# Reading a minibinder interface on a bacterial MaoC-like acyl dehydratase

One methionine stands out on the target, a bacterial MaoC-like acyl dehydratase: a strand and two helices of the starting 79-residue minibinder all converge on it.

Target sequence: MSKIEYDKMEVGQELPPLKTEVITHANLVRYAGASGDFNPIHNDPDFARKTGLDGTIAHGMYVMAQLGRLCTSWADQKQIKEFGVTFKNMTKPGQKLTCTGKVKRKKEENGEKLITVAVEATDDSGEVKCSGEMVVVA

Starting binder: DDDANRVKFIFEDHGDGTASLRIIFPPGGSGAKIKKLLLAMAKPDDDEEARRIIDEALADPDDEDVKELRHYTRALSPF

Predicted structure:
């Protein structure tokens, strides 16, 4: 069943935000196991510093997945046609993300009612980690 | 197995320290496994259903959808 009523959505309408828990080293260890990404920049601070970082960082896809939580909090996952982001700044363990969305456009195309939502994940300092769009079929 | 029912990943390294990934899901329920796995990996550590979904994916490392997700996870590792 659709959570979304196309005719009731307005361009500029904001989604309810999602604030993550603090991102932990344990979160990243679990994600490494699930994803198969064992790059030491996520688990070994000394290694990360040798590559020019000031400590470990979260996996980019892990941060994108937090925006995925926002998307499915608003839309049924079956309705999601596209999800895309640009990765702008690295995320560190110890940070929290605020995930926000705003309806960017509505379009009817080939018998489908499409809603594009601009989405963004920011930390508590206001730094954008990733931003992009979700496209849903209403 | 590489037909129109498969999830498409569009990755771009911009060369300036940023990158983009766009995921296109085929109509209907196609790609449900990739969506479920992505969402499960984002859940709190104590979510039992998320753990089950991850464990099922790990039990079948040759699944083409899981392999493709892992490929792009590695590509995005430093971003």
């Amino acid at each position: 069943m659709s959570k979304i009523e196309y005719d009731k959505m307005e361009v500029g309408q904001e989604l309810p935000p999602l604030k993550t828990e603090v991102i932990t080293h344990a979160n990243l260890v679990r994600y490494a196991g699930a994803s198969g990404d064992f790059n030491p920049i996520h688990n070994d601070p000394d290694f990360a510093r040798k590559t020019g970082l000031d400590g470990t960082i979260a996996h980019g896809m892990y941060v994108m997945a937090q925006l995925g939580r926002l998307c499915t909090s608003w839309a049924d996952q079956k309705q999601i046609k596209e999800f895309g982001v640009t990765f702008k700044n690295m995320t560190k363990p110890g940070q929290k993300l605020t995930c926000t969305g705003k309806v960017k456009r509505k379009k009817e195309e080939n018998g489908e009612k499409l809603i594009t939502v601009a989405v963004e994940a920011t930390d508590d300092s206001g730094e954008v980690k990733c931003s992009g769009e979700m496209v849903v079929v209403a | 197995d590489d037909d129109a029912n498969r999830v498409k990943f569009i990755f771009e390294d911009h060369g300036d320290g940023t990158a983009s990934l766009r995921i296109i899901f085929p109509p209907g329920g196609s790609g449900a496994k990739i969506k479920k796995l992505l969402l499960a990996m984002a859940k709190p550590d104590d979510d039992e259903e998320a753990r089950r979904i991850i464990d099922e994916a790990l039990a079948d490392p040759d699944d083409e959808d899981v392999k493709e997700l892992r490929h792009y996870t590695r590509a995005l590792s430093p971003f």

That methionine is the target's M61. Beside it, the binder's second strand pairs with the target strand running from K81 to F87. The structures, and whether each change helps or hurts binding, come from computation and have no measurement behind them.

Every mutation is in the binder. Each variant is made from, and compared with, the best design so far, called the template.

## 1. What does L to I at position 58 do?

It is predicted to be harmless, and the template stands. L58, in the binder's second helix, rests against target A34, while isoleucine only grazes target G33 and A34. This small hydrophobic contact seems to matter little.

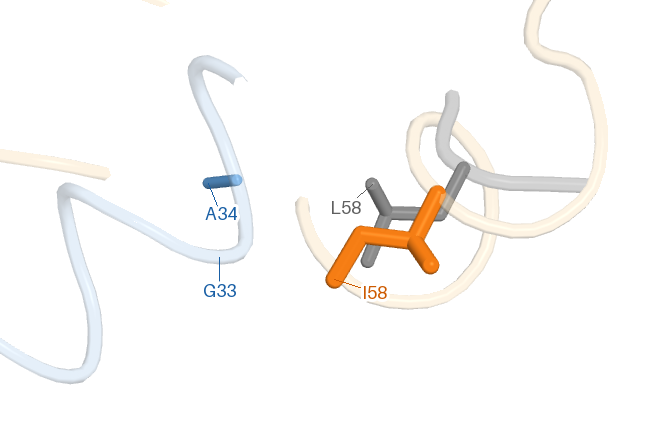
L to I at position 58 beside target G33 and A34, with the old side chain gray, the new one orange and target residues blue. The close-ups each come from a single predicted structure, whose polar contacts are dashed; only those that persist from model to model count as bonds in the text.

## 2. How does D to A at position 45 fare?

Predicted binding hardly moves, so the template is unchanged. Binder loop residue D45 forms a salt bridge with target R30, which alanine cannot keep. The backbone of binder P44 hydrogen-bonds to R30 instead, perhaps making up the difference.

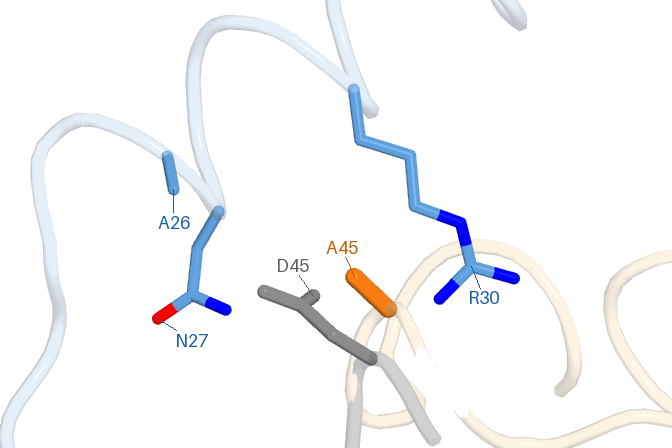
D to A at position 45, with target A26, N27 and R30.

## 3. What comes of I to R at position 23 with T to E at position 73?

The pair is predicted to diminish binding and is dropped. On the binder's strand, R23 keeps isoleucine's contacts but puts a charge against hydrophobic target M64. In the third helix, E73 keeps threonine's hydrogen bond to target Y31 but brings a negative charge close to target D37. Either mismatch could be responsible.

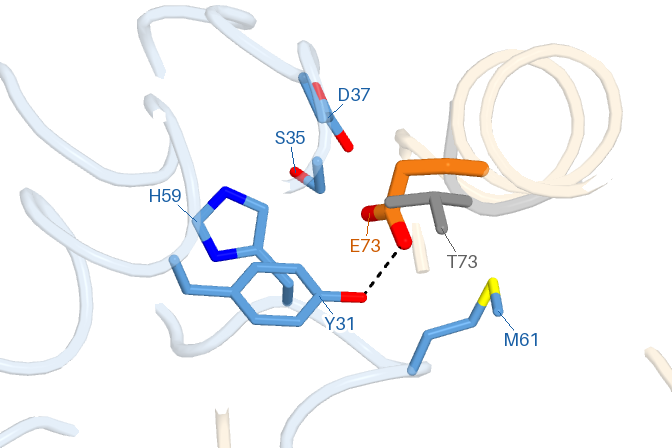
T to E at position 73, with target Y31, S35, D37, H59 and M61.

## 4. And I to K at position 23 with L to Y at position 58?

This variant is predicted to be harmful and is set aside. Binder Y58 adds a hydrogen bond to the backbone of target A34, but K23 lays a charge against target M64, and binder L21 and L38 lose contact with target M61. A charged position 23 is the common suspect here and in variant 3.

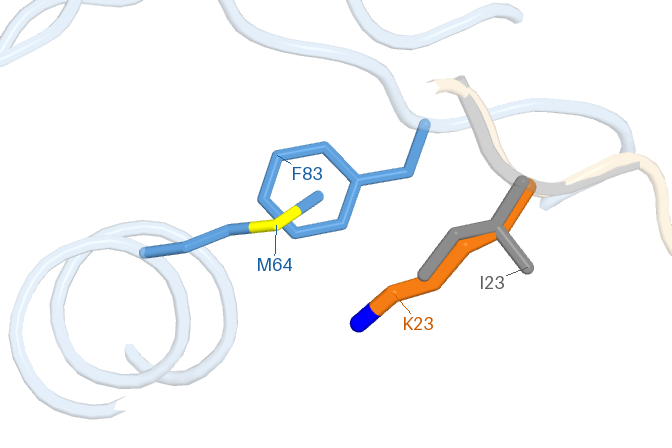
I to K at position 23, with target M64 and F83.

## 5. What follows from L to E at position 39 with E to V at position 64?

Together they are predicted to boost binding, and the variant becomes the template. In the binder's first helix, L39 lies against target G68 and T72, whereas E39 hydrogen-bonds to target T72 and Q77. A polar side chain may suit those polar neighbors better. Binder position 64 has no lasting target contact before or after, but an indirect contribution cannot be excluded.

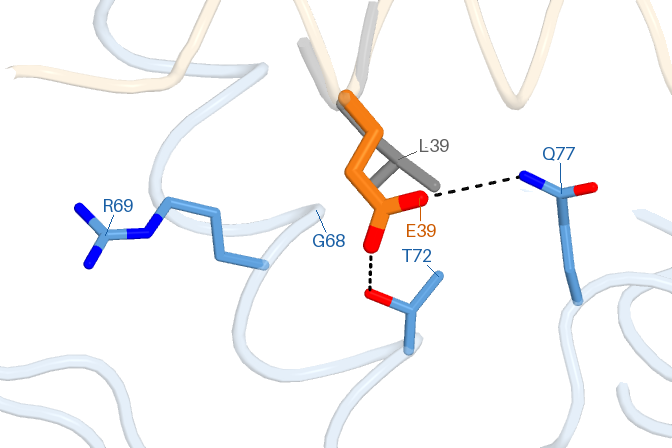
L to E at position 39, with target G68, R69, T72 and Q77.

## 6. Where do I to T at position 24 and Y to W at position 72 lead?

They are predicted to diminish binding, so neither is kept. I24, on the binder's strand, leans on target E82, and the smaller threonine scarcely reaches it. Binder position 72 only skims target M61 with either ring. The lost strand packing is the more visible explanation, though it is not tested alone.

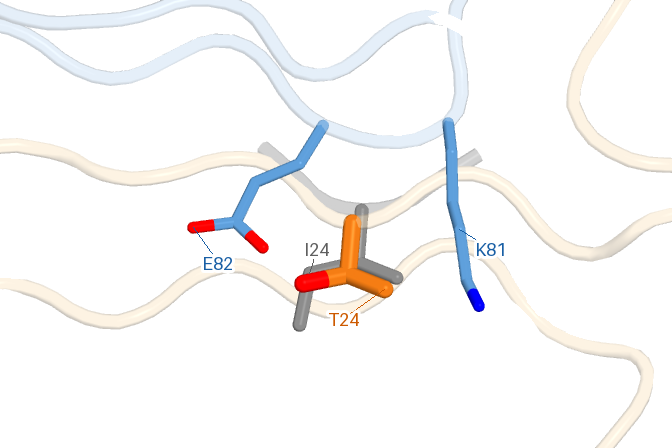
I to T at position 24, with target K81 and E82.

## 7. What about T to D at position 18 with F to V at position 25?

This combination is predicted to be very harmful and is discarded. Binder F25 spreads over target I80, K81 and E82. Valine keeps the backbone pairing but packs against K81 alone. Binder loop position 18 is marginal to the interface either way, so the missing ring is the likelier cause.

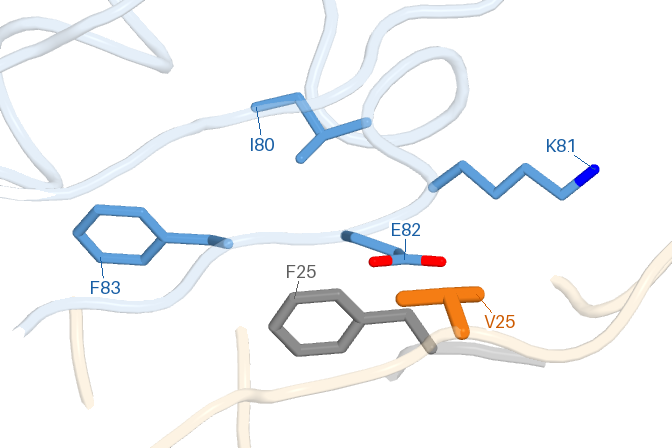
F to V at position 25, with target I80, K81, E82 and F83.

## 8. How do F to W at position 25 and F to V at position 79 compare?

Predicted binding falls, and the template stays. Binder W25 shifts toward target E82 and F83, giving up packing on I80 and K81. At the binder's end, V79 still meets target F87, with a smaller side chain. Fit may matter more than bulk at position 25, though the valine could share the blame.

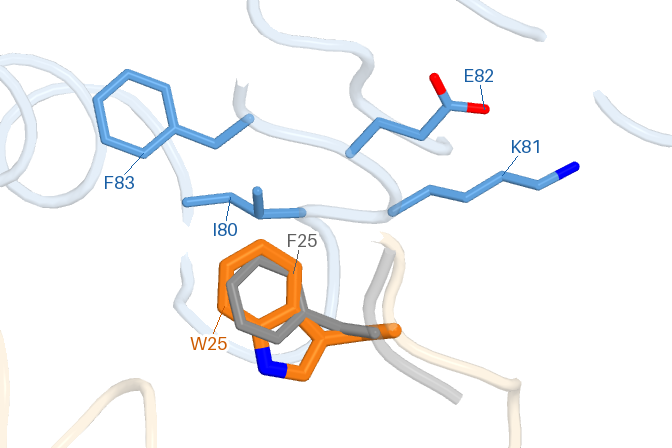
F to W at position 25, with target I80, K81, E82 and F83.

## 9. What is the effect of R to Y at position 22 with K to I at position 36?

The pair is predicted to be harmful and goes no further. Binder R22 forms a salt bridge with target E82, which tyrosine trades for a hydrogen bond to target E133. Binder position 36 only brushes target Q77 in both forms. The acidic strand may prefer a positive partner.

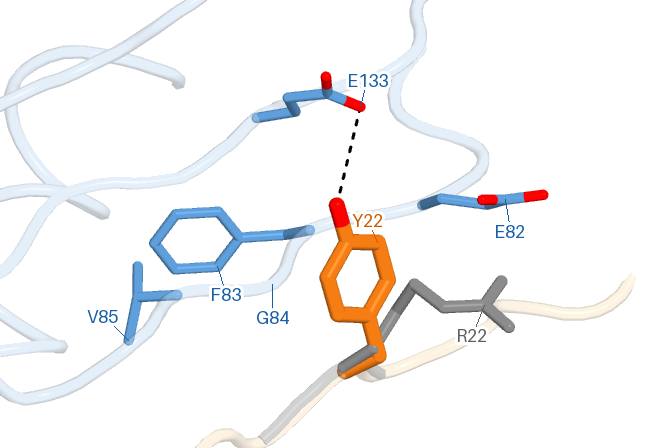
R to Y at position 22, with target E82, F83, G84, V85 and E133.

## 10. What happens with S to W at position 20 and F to L at position 79?

They are predicted to diminish binding sharply, and both are dropped. Binder W20 lies over target V85 and T86 but loses serine's hydrogen bond to T86. Binder L79 leaves target F87 and only grazes G60 and M90. Both ends of this patch, the polar contact and the aromatic one, are disturbed, so the cost cannot be divided.

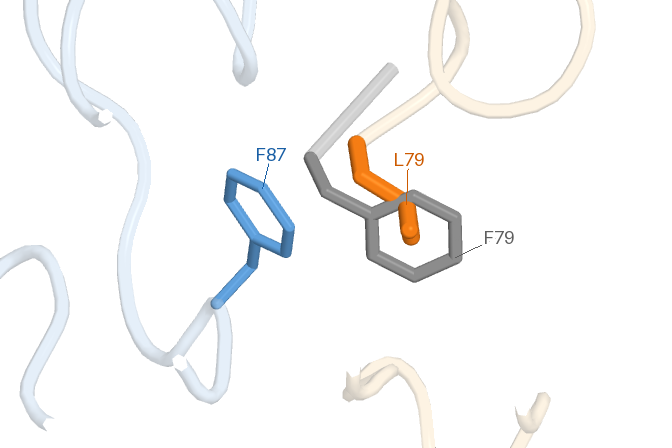
F to L at position 79, with target F87.

## 11. What does G to P at position 29 bring?

This mutation is predicted to be helpful and joins the template. Neither residue touches the target steadily, and binder T73 even loses its hydrogen bond to target Y31, so the contacts do not explain the gain. Proline restricts the backbone far more than glycine and may steady the start of the binder's first helix.

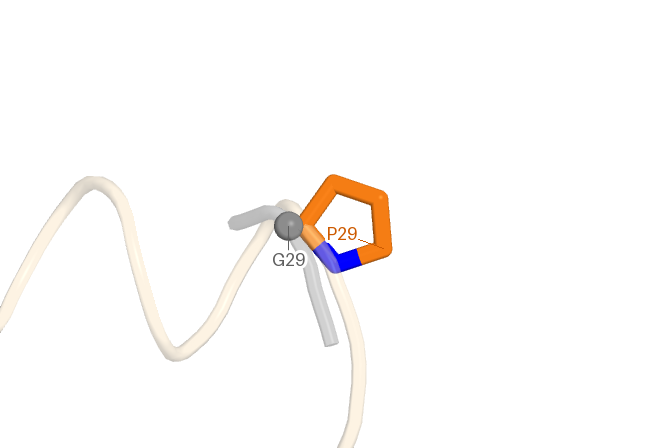
G to P at position 29, with no target residue near enough to be drawn.

## 12. What of K to H at position 35 with K to A at position 36?

The variant is predicted to diminish binding and is not kept. Binder K35 hydrogen-bonds to the backbone of target Q77 and I80, while the shorter histidine keeps only the packing on I80. Binder E39 also loses its bond to Q77. Position 36 remains peripheral, which points tentatively to the reach of K35.

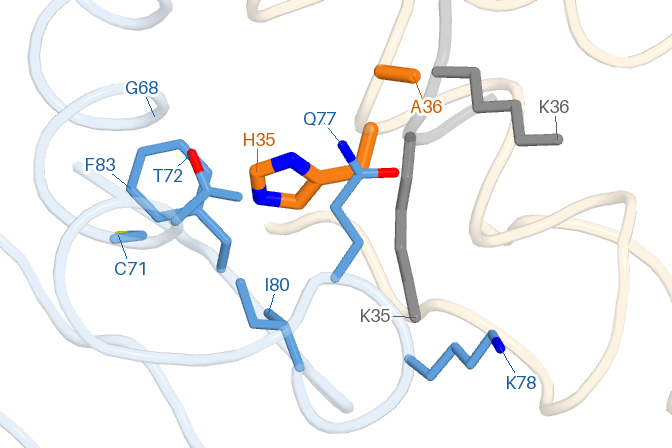
K to H at position 35 and K to A at position 36, with target residues including Q77, K78 and I80.

## 13. How does F to A at position 25 do alongside F to V at position 79?

A large loss of binding is predicted, leaving the template in place. Binder A25 still pairs with the backbone of target K81, but all its side-chain packing is gone. Binder V79 again meets target F87. Variant 8 has the same valine and suffers less, which suggests that position 25 needs a large side chain.

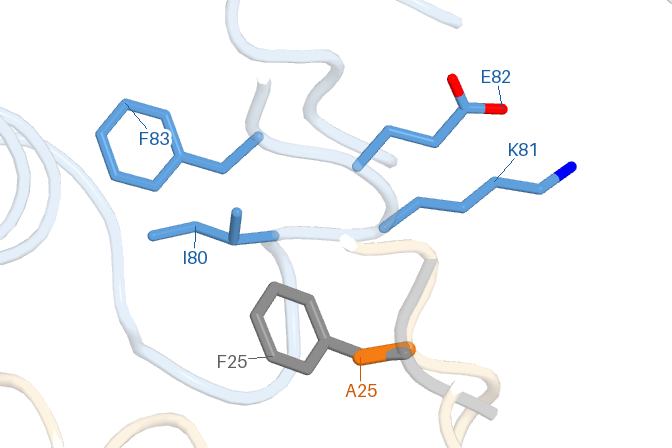
F to A at position 25, with target I80, K81, E82 and F83.

## 14. What changes with P to D at position 44?

The swap is predicted to make little difference and is not adopted. In this binder loop, the backbone of P44 hydrogen-bonds to target N27. Aspartate instead rests on N27 and bonds to target Y62, while binder A42 loses contact with target Q66 and R69. Gains and losses apparently cancel.

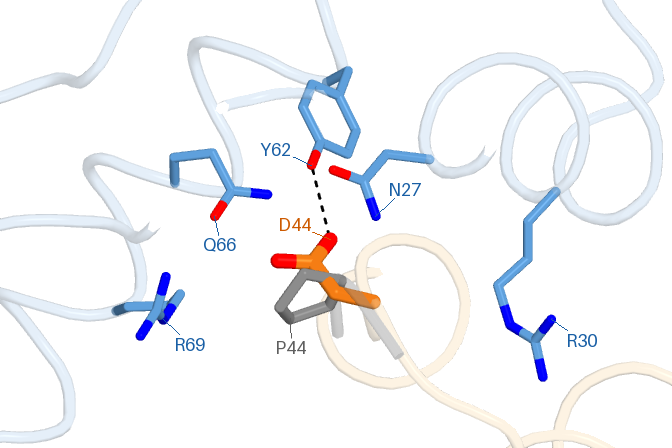
P to D at position 44, with target N27, R30, Y62, Q66 and R69.

## 15. What results from L to M at position 76 with S to G at position 77?

These are predicted to be severely harmful and are left behind. Binder M76 still packs against target M61 and F87, but the backbone hydrogen bond to target G60 disappears. Glycine removes the hydroxyl with which binder S77 bonds to target D37 and H42. The tip of the third helix probably relies on these polar anchors.

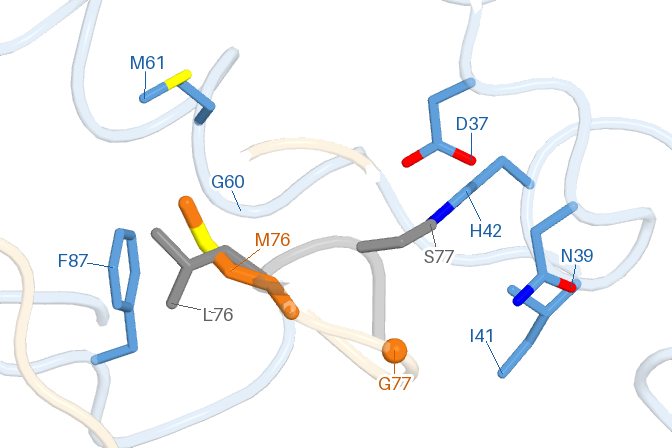
L to M at position 76 and S to G at position 77, with target residues including D37, H42, G60, M61 and F87.

## 16. Where does L to Y at position 21 with D to Q at position 46 land?

It is predicted to diminish binding, and the template holds. Binder Y21 extends leucine's contact with target M61 and M64 to F87, and loop residue Q46 gains a bond to the backbone of target R30. However, binder F79 loses target F87, and binder S77 loses a bond to target H42. The larger ring may crowd its own neighbors.

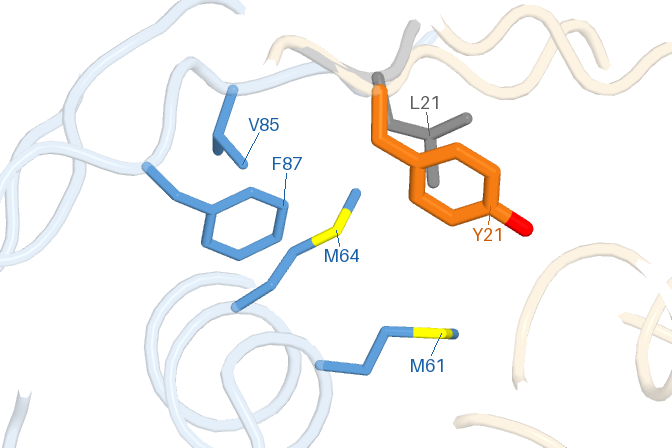
L to Y at position 21, with target M61, M64, V85 and F87.

## 17. What do L to Y at position 58 and T to V at position 73 do together?

They are predicted to boost binding, and both enter the template. Binder Y58 hydrogen-bonds to the backbone of target A34, which leucine only grazes. Binder T73 no longer bonds to target Y31, so valine offers a similar shape without an idle hydroxyl, packing against target D37 and M61. Neither mutation is isolated, but the result strengthens the suspicion against K23 in variant 4, which also carries Y58.

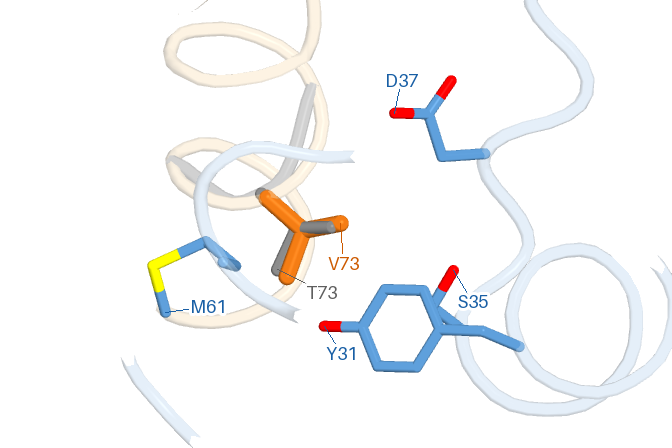
T to V at position 73, with target Y31, S35, D37 and M61.

## 18. How do D to E at position 45 and L to Y at position 76 turn out?

The pair is predicted to diminish binding greatly and is dropped. Binder E45 makes closer contact with target R30. Binder Y76 still lies against target M61 and F87 but, like M76, loses the backbone bond to target G60. Since position 45 tolerates alanine in variant 2, a poor fit of the tyrosine seems the likelier cause.

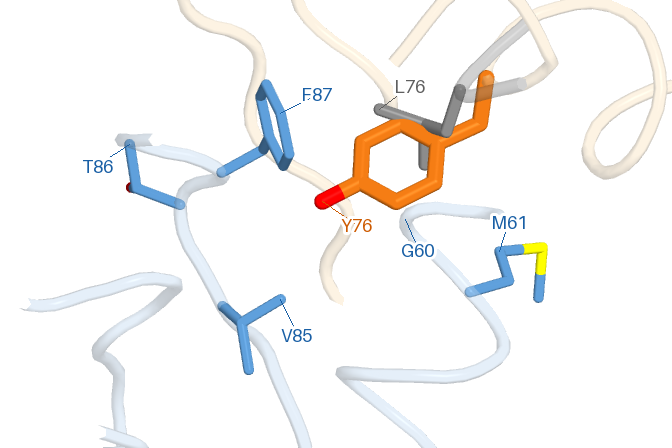
L to Y at position 76, with target G60, M61, V85, T86 and F87.

## What this target wants

The best design is variant 17, which has a confidently modelled interface and is predicted to bind far better than the start. It carries G to P at position 29, L to E at position 39, L to Y at position 58, E to V at position 64 and T to V at position 73.

Final binder: DDDANRVKFIFEDHGDGTASLRIIFPPGPSGAKIKKLLEAMAKPDDDEEARRIIDEAYADPDDVDVKELRHYVRALSPF

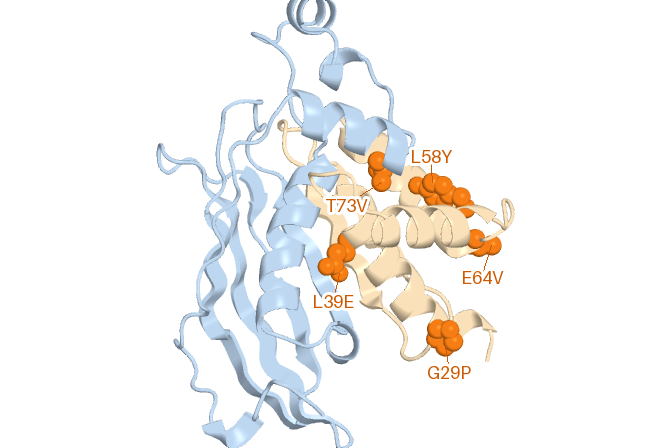
The final complex, with the target pale blue, the binder pale orange and the side chains that differ from the start as orange spheres.

Most mutations come in pairs, so single-position preferences are inferences. The predictions favor a binder strand paired with target K81 to F87. It carries hydrophobic L21 and I23 against target M61 and M64, S20 bonded to target T86, positive R22 and hydrophobic I24 beside target E82, and the ring of F25 over target I80 to E82.

In the binder's helices, they favor long K35 and polar E39 near target Q77, Y58 reaching the backbone of target A34, and uncharged V73 near target D37. Binder L76 fits against target M61 and F87, S77 offers a hydroxyl to target D37 and H42, and F79 meets target F87. Away from the interface, proline is preferred to glycine at position 29, while the binder loop near target R30 looks forgiving.

The predictions argue against a charge at binder position 23, an acid at 73, a small side chain at 25, larger rings at 21 or 76, and loss of the hydroxyl at 77.